Target, a YaaL family protein from a Clostridiaceae bacterium (possibly one domain of it): MGAELVKYGPGNSIKPKSVKRPVFRRSRASAALTCEERHIIDAALRAKEEWLEAGINFEQVTDELLVDYYTYRMKACESKYTYFLRLAKTKGLSHYLQV

Starting binder, a 126-residue nanobody numbered sequentially along its chain: EVQLVESGGGLVQPGGSLRLSCAASGRTDSIKTEAWFRQAPGQEREFVAGILILGGVILYADSVRGRFTNSRDNSKNTLYLQMNSLRAEDTAVYYCAASTTSIYSKRLRESDLDYWGQGTLVTVSS

The site was a largely helical patch of the target. It offered nonpolar surface at Trp51, Leu52, Phe58, Met74 and Tyr81, acidic groups at Glu59 and Glu78, and a loop at Val61. All structures and binding effects described here were predicted by a model, and none is an experimental result.

The nanobody's CDR2 laid Leu54 against target Trp51 and Tyr81, Val57 against target Gly55, and Leu59 against target Phe58 and Glu59. From CDR3, Ser102 and Tyr104 hydrogen-bonded to target Glu78, while Lys106 reached the target backbone. Binder Lys32 in CDR1 and Arg65 in the framework formed salt bridges with target Glu78 and Glu59, respectively. Each variant was made from, and compared with, the best design so far, called the reference. All changes were in the binder.

The first variant, p.Gly55His + p.Tyr104Phe, was predicted to be very harmful. In the reference, binder Gly55 in CDR2 had only grazed target Trp51 and Leu52, while Tyr104 lay against target Met74 and Lys75 and hydrogen-bonded to Glu78. The variant could not be placed reliably on the target. Histidine added bulk and phenylalanine removed a hydroxyl, but this pairing could not show which mattered.

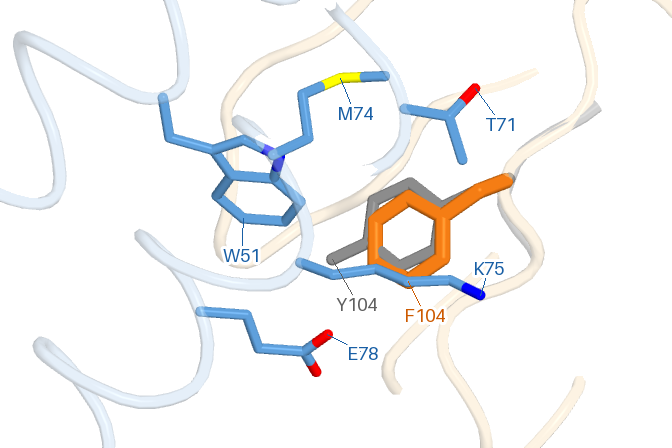
Close-up of p.Tyr104Phe, laid onto the earlier pose, with the old side chain in gray, the new one in orange and target Trp51, Met74, Lys75 and Glu78 among the residues in blue. Here and below, any dashes link polar atoms that lie close in one sampled model; some don't hold up in repeat predictions, and the text doesn't count them.

In CDR2, p.Leu54Ile was predicted to be harmless, with no evident gain. Isoleucine rested against target Trp51 and Tyr81 just as leucine had. The two side chains are hydrophobic isomers, and this aromatic surface seemed indifferent to where the branch lay. The reference kept leucine.

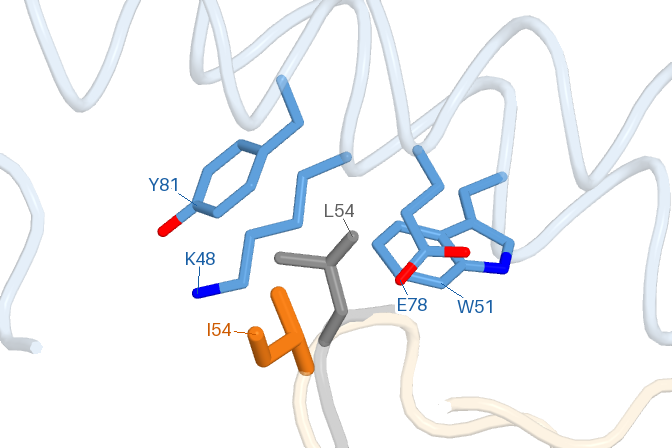
Close-up of p.Leu54Ile near target Lys48, Trp51, Glu78 and Tyr81.

The CDR3 change p.Lys106Asn was predicted to be severely harmful. Lysine had lain along target Phe58 and Glu59 and hydrogen-bonded to the backbone of Phe58, Glu59 and Val61. With asparagine, no dependable binding arrangement emerged. A long side chain ending in a positive charge is well suited to reaching a cluster of backbone carbonyls, and a short, neutral amide probably could not substitute.

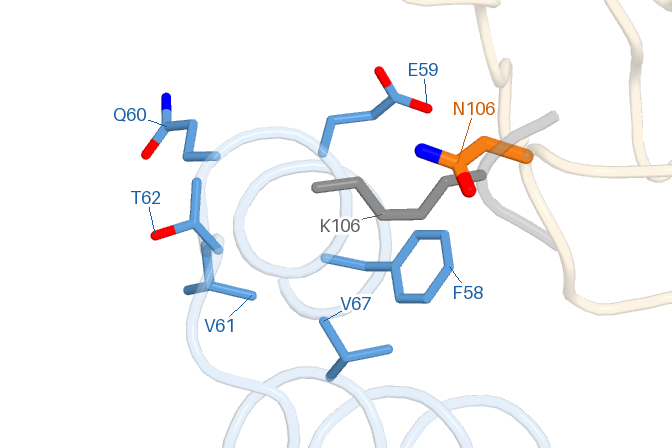
Close-up of p.Lys106Asn beside target Phe58, Glu59, Val61 and Val67.

With p.Tyr104Lys, the prediction was again very harmful. Tyrosine's contacts with target Met74, Lys75 and Glu78 gave way to a complex too uncertain to interpret. Lysine could in principle pair with Glu78, but it lacks a flat, rigid ring, and its charge might have been unwelcome near target Lys75.

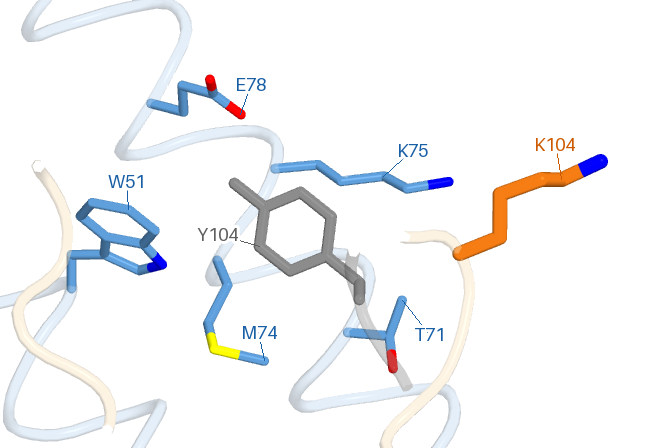
Close-up of p.Tyr104Lys, laid onto the earlier pose, near target Met74, Lys75 and Glu78.

At the same position, p.Tyr104Val was also predicted to be strongly harmful. The binder's placement was once more unresolved. Valine is hydrophobic, but it was presumably too short to cover target Met74 and Lys75, and it had no group to offer Glu78. The starting design remained the reference.

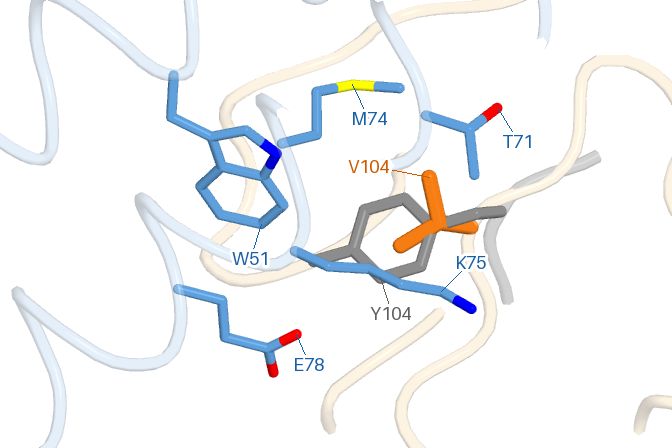
Close-up of p.Tyr104Val, laid onto the earlier pose, near target Met74, Lys75 and Glu78.

Back in CDR2, p.Gly55Leu was predicted to be helpful. Where glycine had hardly met the target, leucine settled against Trp51, Leu52 and Met74, plausibly burying nonpolar surface that had been left uncovered. The binder also shifted. Its Val57 gained contact with target Phe58 and Glu59, and the backbone of its Ile58 hydrogen-bonded to Glu59. In exchange, binder Arg65 lost its salt bridge to Glu59, and Lys106 no longer lay against that residue. The benefit may therefore have come from the rearrangement as well as from the side chain itself. This variant became the reference.

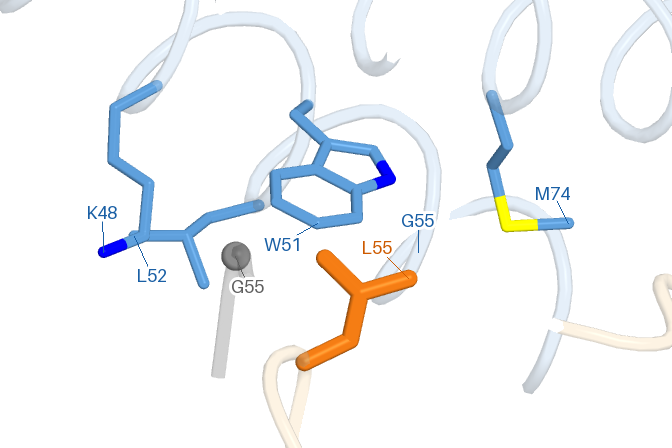
Close-up of p.Gly55Leu among target Trp51, Leu52, Gly55 and Met74.

The variant p.Ser102Asn, in CDR3, was predicted to be helpful as well. Serine had hydrogen-bonded to target Glu78. Asparagine kept such a bond and also nestled against the glutamate. Its larger amide side chain can donate to a carboxylate while offering more surface, which probably gave a closer fit. The change was carried forward.

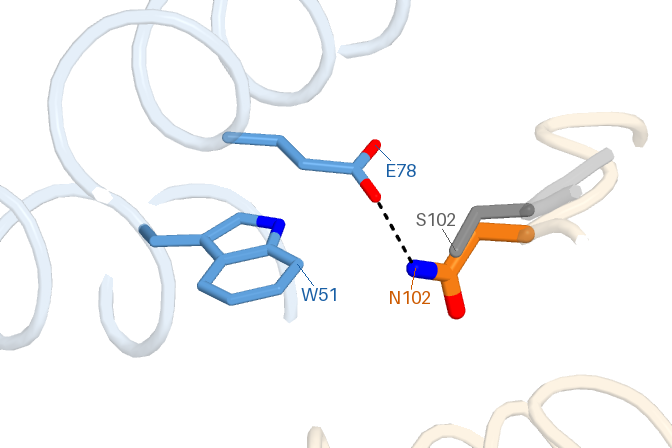
Close-up of p.Ser102Asn with target Trp51 and Glu78.

Together, p.Leu54Phe + p.Leu55Ile were predicted to be helpful. In the current reference, binder Leu54 touched only target Trp51, whereas phenylalanine reached Lys48, Trp51 and Tyr81. A broad ring suits both aromatic neighbors and the hydrocarbon stem of a lysine. At position 55, leucine and isoleucine each contacted target Trp51 and Leu52. The new contacts were thus at position 54, but neither change was tested alone, so the credit belonged to the pair. Both entered the reference.

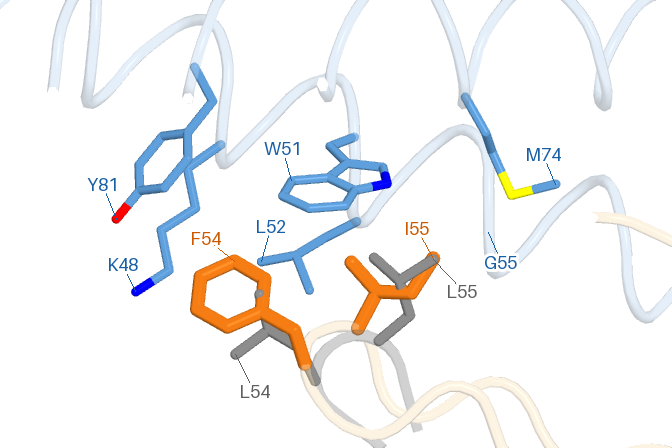
Close-up of p.Leu54Phe + p.Leu55Ile with target Lys48, Trp51, Leu52 and Tyr81.

On this background, p.Tyr104Ser was predicted to be very harmful. By now, binder Tyr104 hydrogen-bonded to target Trp51 as well as Glu78, while still lying against Met74 and Lys75. Serine only brushed target Phe58, Thr71, Met74 and Lys75, and the binder moved. A hydroxyl was apparently of little use without the ring to carry it to its partners.

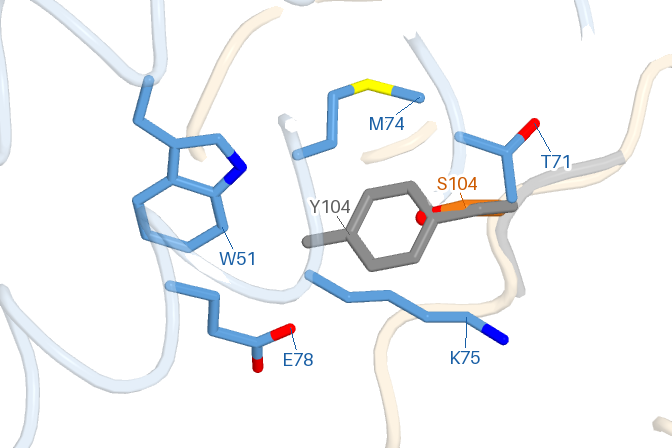
Close-up of p.Tyr104Ser near target Trp51, Thr71, Met74, Lys75 and Glu78.

For p.Asn102Asp, the predicted effect was strongly harmful. Aspartate still pressed against target Glu78, but the hydrogen bond was gone and negative charges now sat close together. Since asparagine and aspartate have nearly the same shape, the likely cause was the exchange of a hydrogen-bond donor for a repelling charge. Asparagine stayed.

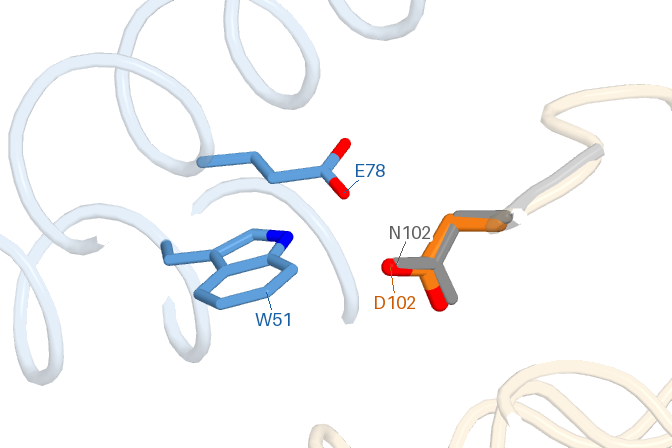
Close-up of p.Asn102Asp with target Trp51 and Glu78.

The change p.Tyr104Asn was predicted to be harmful, though less so than the earlier replacements of this tyrosine. Asparagine retained contact with target Met74 but lost Lys75 and the hydrogen bonds to Trp51 and Glu78, probably for lack of reach. The contacts did not clearly explain the milder penalty.

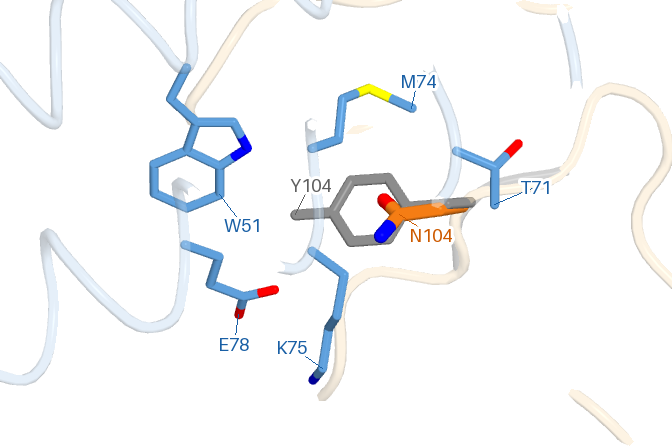
Close-up of p.Tyr104Asn near target Trp51, Met74, Lys75 and Glu78.

Made on its own, p.Tyr104Phe was predicted to be severely harmful. The ring still lay against target Met74 and Lys75, and it touched Trp51 and Glu78, but it could hydrogen-bond to neither. The binder shifted and regained some starting contacts: its Leu59 returned to target Phe58 and Glu59, and its Arg65 paired with Glu59. Meanwhile, binder Val57 left Phe58 and Glu59, and the Ile58 backbone bond was lost.

Only a hydroxyl separates phenylalanine from tyrosine, so this comparison pointed directly to that group. Taken with the serine result, it suggested that the site needed ring and hydroxyl together. The reference kept tyrosine.

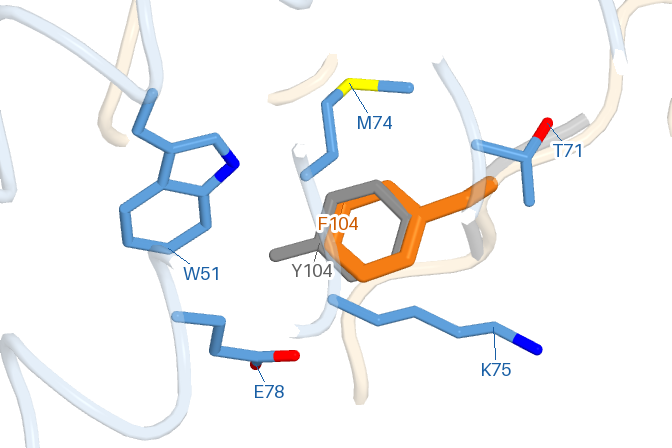
Close-up of p.Tyr104Phe, with the old binder laid onto the new pose, near target Trp51, Met74, Lys75 and Glu78.

The combination p.Ile55Val + p.Asn102Asp was predicted to be very harmful. Valine preserved isoleucine's contacts with target Trp51 and Leu52, while aspartate again replaced the hydrogen bond to target Glu78 with a nearby like charge. Aspartate alone had already brought a large predicted penalty and could account for this one. Whether valine was acceptable remained unknown.

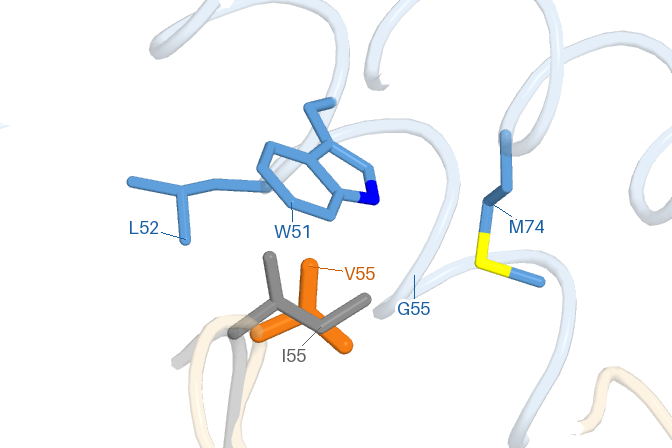
Close-up of p.Ile55Val with target Trp51, Leu52, Gly55 and Met74.

In CDR3, p.Arg107Lys was predicted to be harmless, leaving the design about level with the reference. Neither side chain made lasting contact with the target, and the positive charge was conserved. The binder's position shifted, for no reason evident in the contacts. The change was not retained.

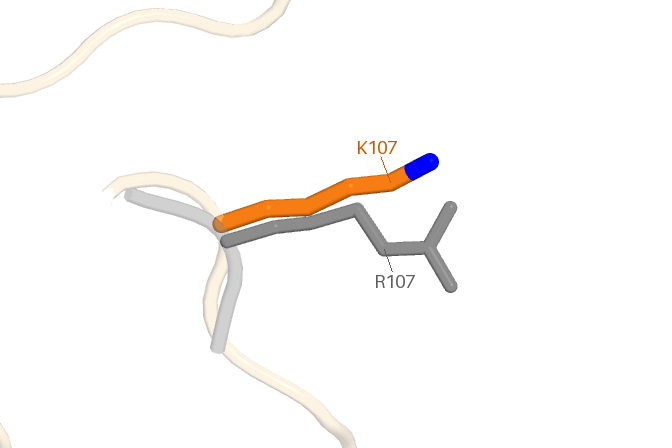
Close-up of p.Arg107Lys, with no target residue near enough to be drawn.

The variant p.Ile55Glu was predicted to be strongly harmful. Glutamate stayed against target Trp51 and even hydrogen-bonded to it, but lost isoleucine's contact with Leu52. Binder Phe54 picked up that leucine, while the backbone bond from binder Ile58 to target Glu59 disappeared. Bringing a carboxylate onto a nonpolar patch means stripping away its water, a cost that the new hydrogen bond probably could not repay.

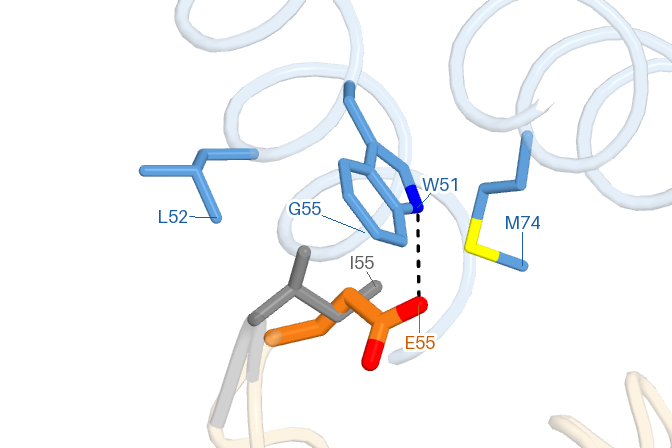
Close-up of p.Ile55Glu with target Trp51, Leu52, Gly55 and Met74.

A very harmful effect was predicted for p.Tyr104Gly. Glycine left no side chain to bond with target Trp51 and Glu78 or to cover Met74 and Lys75, and no trustworthy complex was obtained. Added flexibility in CDR3 may have compounded the loss.

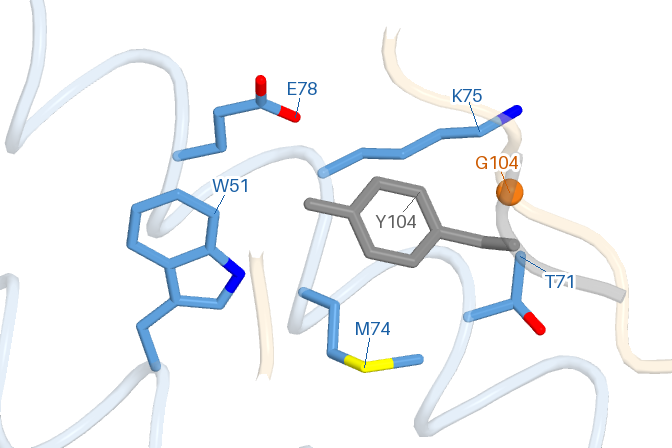
Close-up of p.Tyr104Gly, laid onto the earlier pose, near target Trp51, Met74, Lys75 and Glu78.

In CDR2, p.Leu59Tyr was predicted to be harmful. Leucine had only skimmed target Phe58, and tyrosine did no more than skim Glu59. The larger differences lay elsewhere. Binder Arg65 regained its salt bridge to target Glu59 and Lys106 again lay against that residue, but binder Val57 lost Phe58 and Glu59, and the Ile58 backbone bond broke. The bulkier ring may have unsettled the neighboring stretch of CDR2, and the restored salt bridge apparently did not compensate. The reference was unchanged.

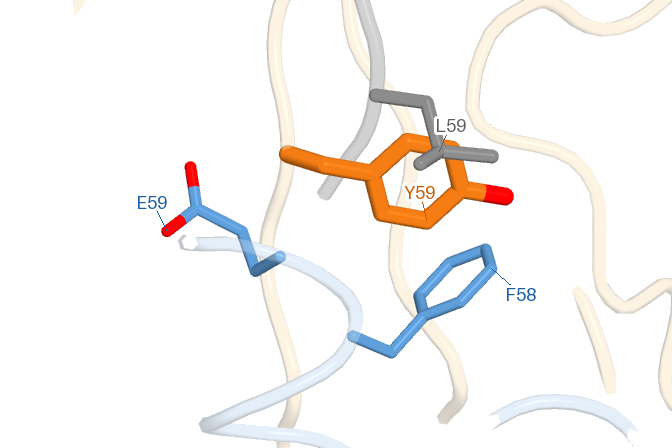
Close-up of p.Leu59Tyr with target Phe58 and Glu59.

The best design overall differed from the start by p.Leu54Phe + p.Gly55Ile + p.Ser102Asn. It was predicted to be far better than the starting nanobody, and its interface was modelled with confidence.

Final binder: EVQLVESGGGLVQPGGSLRLSCAASGRTDSIKTEAWFRQAPGQEREFVAGILIFIGVILYADSVRGRFTNSRDNSKNTLYLQMNSLRAEDTAVYYCAASTTNIYSKRLRESDLDYWGQGTLVTVSS

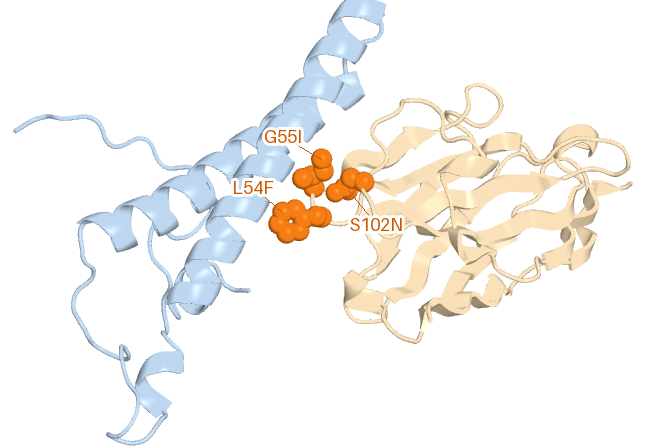
The whole final complex, with the target in pale blue, the binder in pale orange and the side chains that differ from the start as orange spheres.

Against this target, the predictions favored a nonpolar CDR2 surface beside precisely placed hydrogen bonds from CDR3. Binder position 55 suited an aliphatic side chain, leucine or isoleucine, over target Trp51 and Leu52. Phenylalanine at position 54, introduced together with Ile55, spanned target Lys48, Trp51 and Tyr81. Binder Val57 against target Gly55, Phe58 and Glu59, along with the Ile58 backbone bond to Glu59, accompanied the better designs, whereas the Arg65 salt bridge appeared dispensable.

In CDR3, the predictions favored a neutral hydrogen-bond donor at position 102, preferably asparagine, facing target Glu78. Position 104 called for tyrosine, with its ring on target Met74 and Lys75 and its hydroxyl bonded to Trp51 and Glu78. Position 106 favored the long, charged lysine that reached the backbone of target Phe58, Glu59 and Val61. The changes to avoid, on these predictions, were an acidic residue at binder position 55 or 102, tyrosine at 59, asparagine at 106, and every tested replacement of Tyr104, even phenylalanine.